Editing a minibinder against a DUF3168 domain-containing protein

The starting design is a 68-residue minibinder that lays two helices across the strands and adjoining loops of its target, a DUF3168 domain-containing protein from Alphaproteobacteria. None of these binders has been made or assayed; structures and binding effects alike are predictions.

Target sequence: MNPADHSLQLRQAVVAHLRSVPAVTAIVAANRIYGRRVPDNPTWPFIRYGVPDTRPYEATGQGGSDSAITVHAFARGPDEGACATLAAAIVEALSADQLPLESGLGLVSLDWQRTQVLEDGDESTDYHAIIEFSVVTTG

Starting design: SFYDELTPDERAEYDKLYAAGAEFYREYGEKFRAGELTEEERELRRTRSEAFRSFRREMRRKQPERRQ

In silico complex, binder last:
Amino acid sequence: MNPADHSLQLRQAVVAHLRSVPAVTAIVAANRIYGRRVPDNPTWPFIRYGVPDTRPYEATGQGGSDSAITVHAFARGPDEGACATLAAAIVEALSADQLPLESGLGLVSLDWQRTQVLEDGDESTDYHAIIEFSVVTTG
Amino acid sequence: SFYDELTPDERAEYDKLYAAGAEFYREYGEKFRAGELTEEERELRRTRSEAFRSFRREMRRKQPERRQ
């Protein structure tokens, strides 16, 4: 077993939590919050969990993980406003300190790092927010 | 990585704060998952989590300024 690899449990917890927060689901229905795969031609707006960068932490003899995770928000509009509003709702939802993990794992720290909003070309109405968090988990 | 860029003294503080946070889940994990924490236990969790978060934020503020 890999005691320091908490990435599956973290993904499941983040996705389940976002699906449960009214401020998020008022903008993106729970069935458009994806953990692994986004269907072809998805309905906008939608949310996708990103590929994590997870590193083990073993300093005290109790296994842990230090992860950089991303959440991706996609929304359309005449400017970045709708996408930025969705990203802010996601940051607030995940900053609440109430993310239980399965299999007896603990969330020691979850901290928003940055949000980057991108657009698709000069005349695009399509906006994509990349929201990064630093996460420390314990097993 | 973040941890690797800390000084030895900062790593010692990181380890102390991590251990305090991890200890909460060893002692109260079942109560936490069951939603049965007392208000004192919820406050303990918040205090330990905030201490670690504050430390990590302070260290991130320092890292751009540590070029050699």

On binder helix 1, Y18 rests against target Y57, V108, V136 and T138, Y25 hydrogen-bonds to the backbone of target L107, and F32 meets target P100. On helix 2, F52 also covers target V108 and V136. Binder R45 and S49 reach target D97, R56 pairs with target D66, and R53, R57 and R60 gather around target D111. All edits are to the binder, and each mutant is compared with the parent sequence, the best design so far.

1. Y18T is predicted to be severely damaging. The tyrosine covers target V108 and V136 and hydrogen-bonds to target T138 and the G63 backbone. Threonine is probably too short to fill that space, and the mutant cannot be placed reliably on the target.

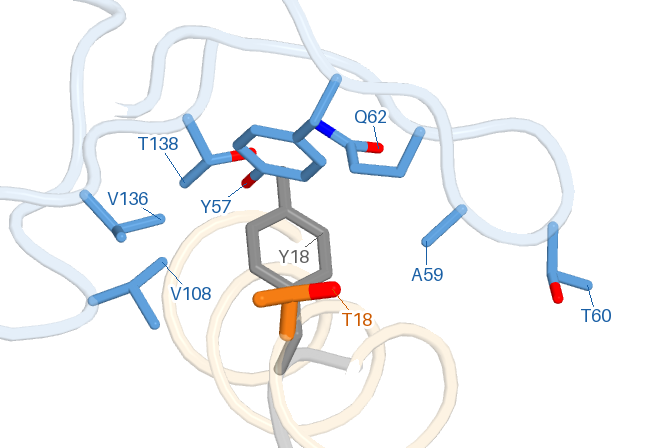
Y18T near target Y57, V108, V136 and T138, with the old side chain gray, the new one orange and target residues blue. In every panel, a dashed line is a polar contact in that particular model; some don't hold up in repeat predictions, and the text doesn't count them.

2. With R53E, R56T and R57K together, computed binding goes down sharply. The arginines supply contact with target D111 and salt bridges to target D66 and D111, and no dependable arrangement emerges without them. Losing positive charge beside these aspartates may hurt, but the edits cannot be separated.

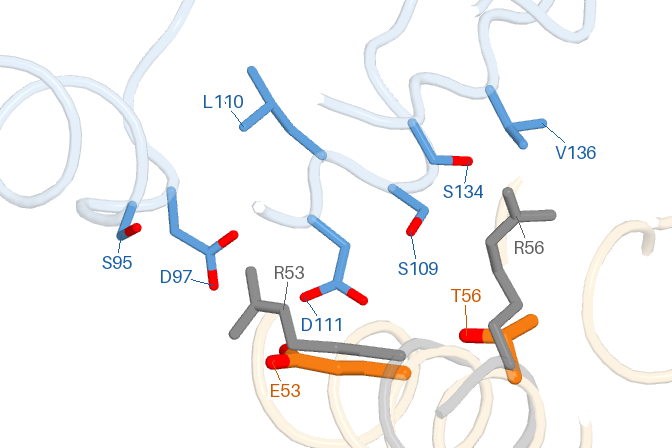
R53E and R56T laid onto the parent's pose, near target S109, D111 and S134.

3. The combination of E50K, R53F and R57Y is far inferior by the score. Binder E50 has no stable partner, while both arginines touch target D111. Aromatic rings cannot replace the R57 salt bridge, which might be why this mutant's placement is uncertain.

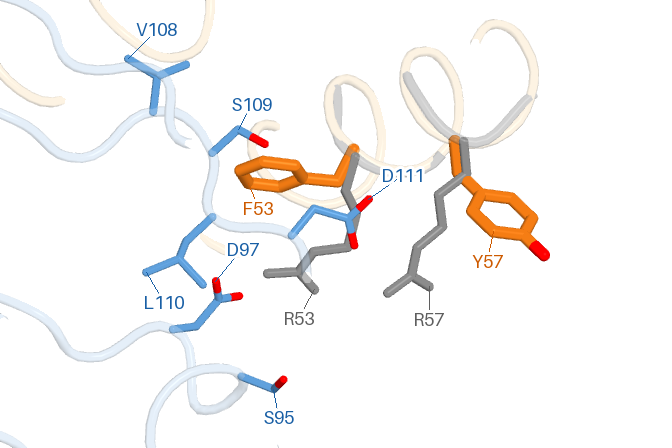
R53F and R57Y laid onto the parent's pose, near target S109, L110 and D111.

4. R60M is predicted to be tolerated, with no gain to justify keeping it. Methionine still lies against target Q113 but gives up the hydrogen bond there and the salt bridge to target D111, so those polar links seem dispensable here.

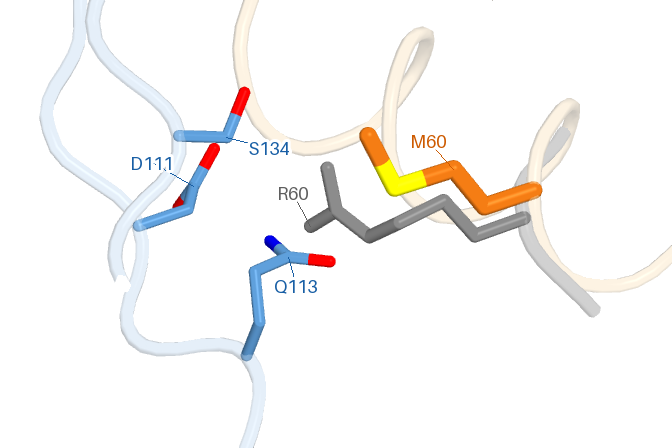
R60M beside target D111, Q113 and S134.

5. R45K leaves computed binding about level and is not adopted. Lysine, also long and positive, reproduces the arginine's hydrogen bond to the backbone of target D97.

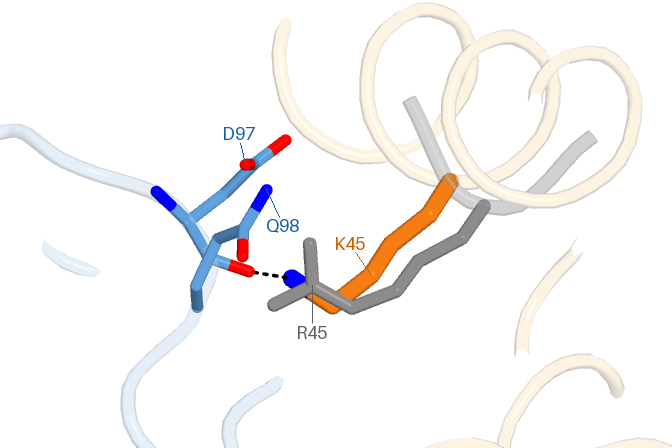
R45K beside target D97 and Q98.

6. R56A makes little difference to the score, so the parent sequence stays. Alanine abandons the salt bridge to target D66, the hydrogen bond to target S134 and packing against target V136, and binder Y18 and Y25 also shed contacts. The contacts do not explain why this costs so little.

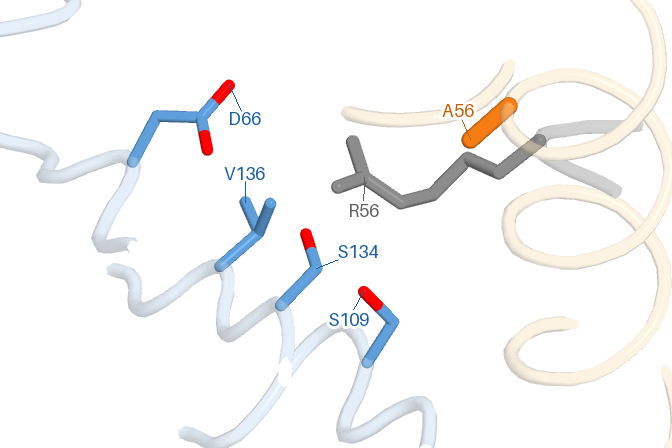
R56A with target D66, S134 and V136.

7. Together, Y3V, D15N and R57E are predicted to be damaging. In the parent sequence, binder Y3 and D15 engage target Y57, and R57 pairs with target D111; the mutant has no trustworthy placement. Glutamate could repel that aspartate, though the other edits may contribute.

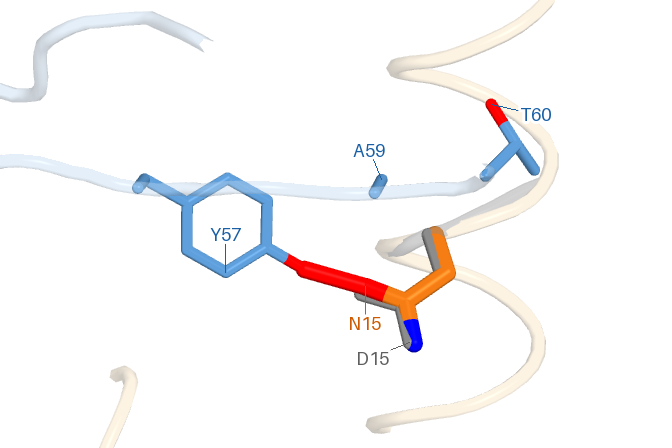
D15N near target Y57, A59 and T60.

8. E50W is neutral by the score and is left behind. Neither glutamate nor tryptophan touches the target consistently, so the added bulk apparently has nothing to grip.

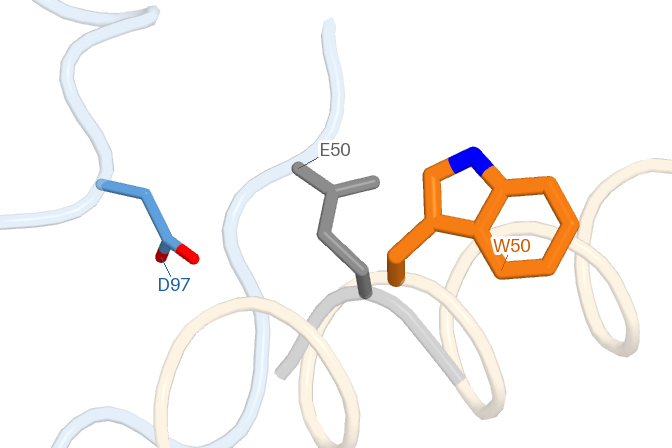
E50W with target D97.

9. R53Q is predicted to be advantageous and enters the parent sequence. Where arginine only leans on target D111, glutamine also touches target S109 and hydrogen-bonds to the target L110 backbone. An amide suits a strand's exposed backbone groups, which plausibly outweighs the contacts that binder Y18 and A22 lose with target T138.

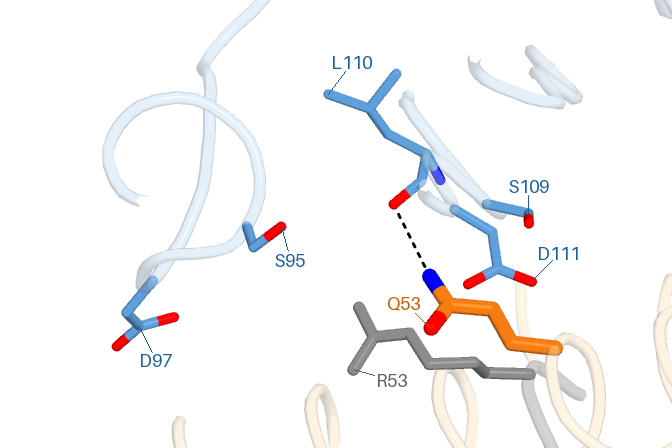
R53Q beside target S109, L110 and D111.

10. Computed binding goes down with Y25F. The ring still lies on target G106 and L107, but without its hydroxyl it cannot hydrogen-bond to the L107 backbone. That bond seems worth more than the regained contacts with target T138, although binder F32 and Q53 also lose some packing.

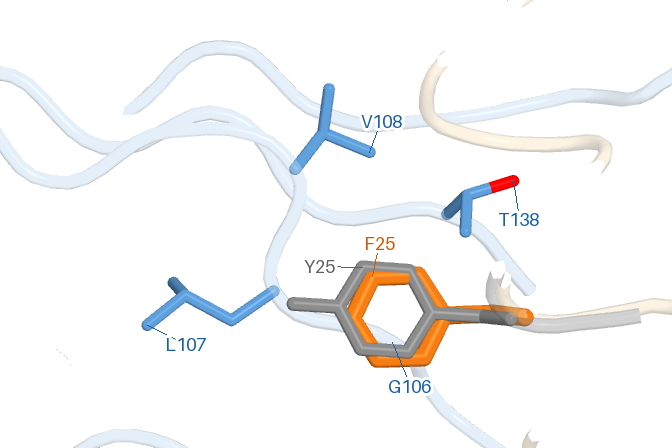
Y25F near target G106, L107 and T138.

11. R60E is far inferior by the score. Here the arginine hydrogen-bonds to target Q113 and S134, whereas glutamate only grazes Q113. Since neutral methionine is tolerated in the starting design, the likely trouble is a negative charge near target D111.

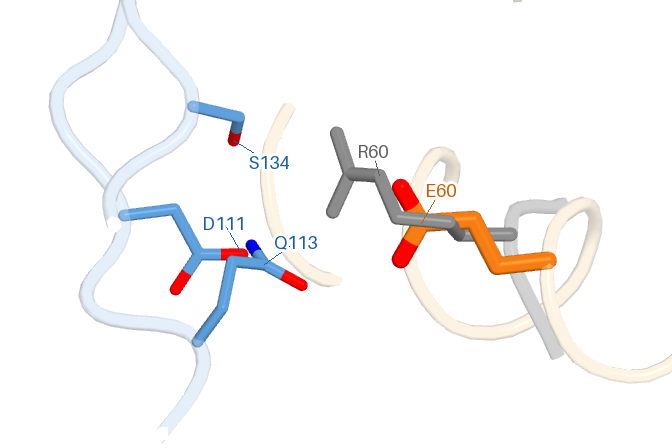
R60E beside target D111, Q113 and S134.

12. With R45Q, computed binding goes up, and the edit is carried forward alongside R53Q. The side chain trades contact with target Q98 for D97, while binder R46 reaches target D97 and binder R33 reaches target P100 and E102. The benefit may come from this wider resettling.

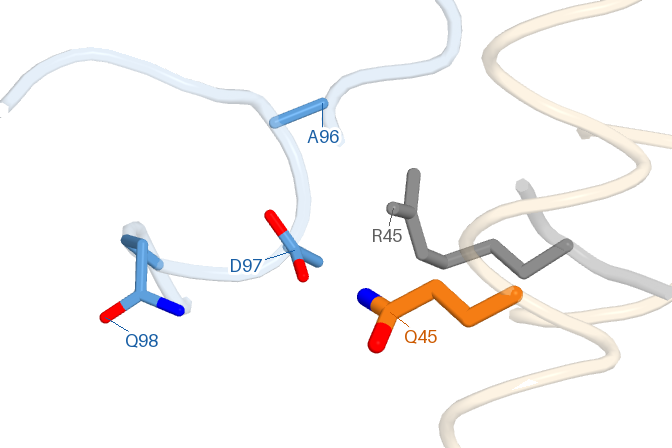
R45Q beside target A96, D97 and Q98.

13. Y18T, R57H and R60E in combination are predicted to be very damaging. They replace the ring on target Q62, V108 and V136 and the arginines paired with target D111, leaving no convincing model of the complex. Y18T and R60E each score badly alone, so this says little about R57H.

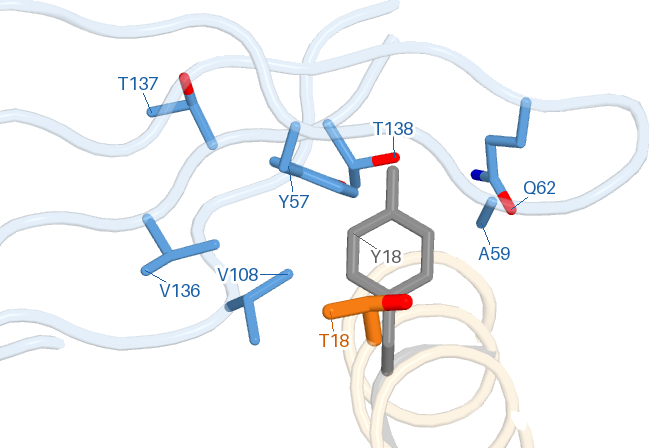
Y18T near target Q62, V108 and V136.

14. S49N sends computed binding steeply down. Serine only brushes target A96 and V108, and with asparagine the binder's position becomes uncertain. Such faint contacts do not account for so large a loss.

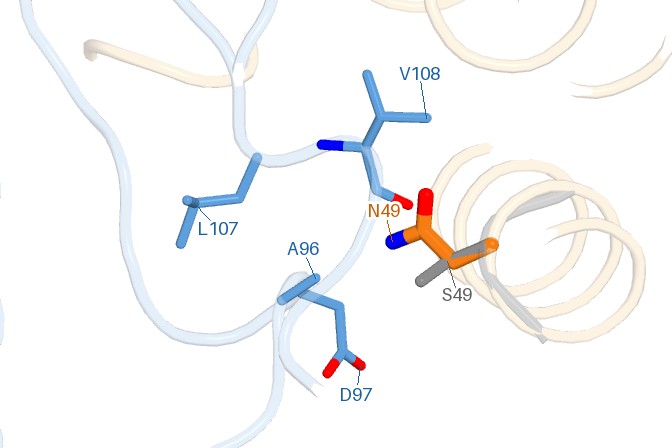
S49N laid onto the parent's pose, near target A96, D97 and V108.

15. The mutant carrying F2Y, D15G and F32L is greatly inferior by the score. Binder Y2 gains a hydrogen bond to target D66, but G15 scarcely reaches target Q62, and L32 keeps target P100 while losing D97 and L99. Reduced packing and a helix-loosening glycine are both plausible causes.

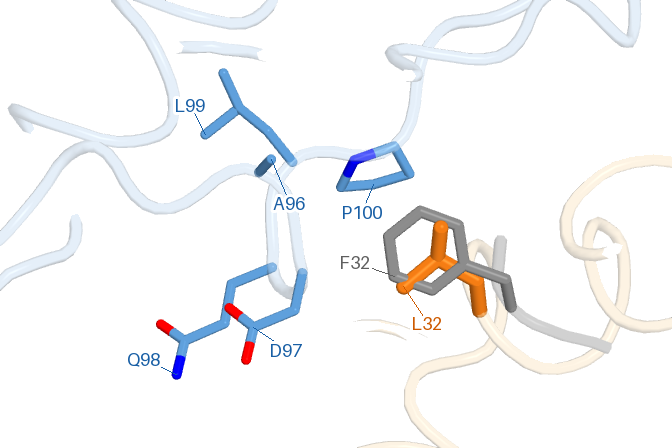
F32L near target D97, L99 and P100.

16. A12E, G21A and S49N together are superior by the score, and all three join the parent sequence. Binder position 12 still has no steady partner, while A21 and N49 settle against target V108, which their predecessors only skim. Binder Y25 also reaches that valine, and Q53 gains a hydrogen bond to target S109. Because S49N alone scores so poorly, its effect evidently depends on its companions. G21A, adding a methyl group and favoring helix, is the likelier helper, but no mutant isolates it.

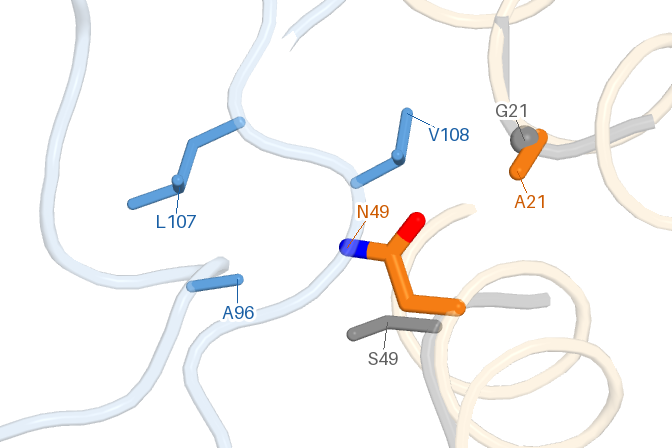
S49N and G21A near target A96, L107 and V108.

17. With Y25F, Q45Y and R60W, computed binding goes far down. The binder shifts: F25 leaves target G106, L107 and V108 for P22, A23 and A26, Y45 moves from target D97 to A23, and W60 meets target P100 and L101 in place of D111 and Q113. Losing several polar anchors at once may release the original pose.

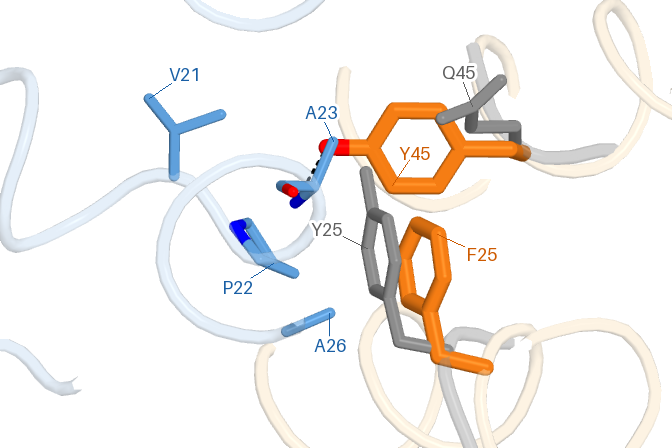
Y25F and Q45Y near target P22, A23 and A26, with the old binder laid onto the new pose.

18. Q45E is predicted to be strongly damaging. Glutamine lies against target D97, and the similarly sized glutamate yields no reliable placement. Arginine, lysine and glutamine are all accommodated here, which points to repulsion between the acids.

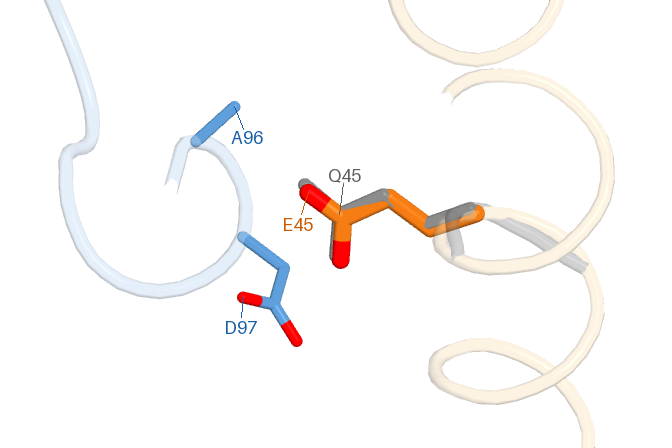
Q45E laid onto the parent's pose, beside target A96 and D97.

The best design is mutant 16, which carries A12E, G21A, R45Q, S49N and R53Q. It is far superior to the start by the score, and its interface is predicted with confidence.

Final design: SFYDELTPDEREEYDKLYAAAAEFYREYGEKFRAGELTEEERELQRTRNEAFQSFRREMRRKQPERRQ

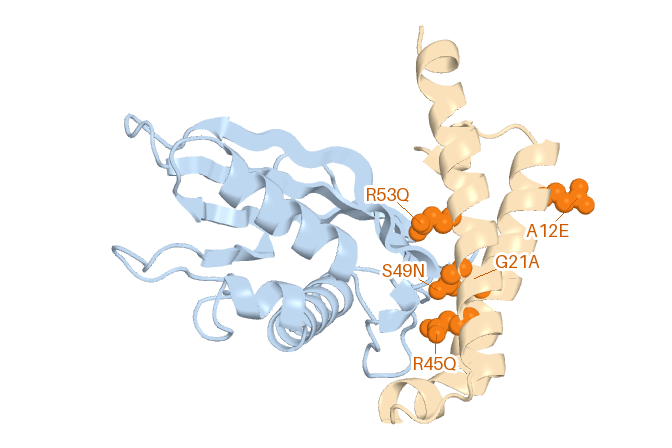
The final complex, with the target pale blue, the binder pale orange and side chains that differ from the start as orange spheres.

The predictions favor a binder that covers the hydrophobic patch at target V108 and V136. That means a large ring at binder Y18, supported by F52, which is never varied, and by A21 and N49, favored as a set with E12. Binder position 25 does better as tyrosine, whose hydroxyl reaches the target L107 backbone. Binder F32 extends the packing to target L99 and P100, though its value is never isolated.

Along helix 2, the predictions favor neutral amides at position 45, beside target D97, and at 53, against the strand at target S109 and L110. Binder R57 is prudent to keep opposite target D111, although it changes only alongside other edits, while R56 and R60 can each lose their charge in the starting design at little predicted cost. The things to avoid are acids at binder positions 45 and 60, a short side chain at 18, loss of the hydroxyl at 25, and asparagine at 49 introduced on its own.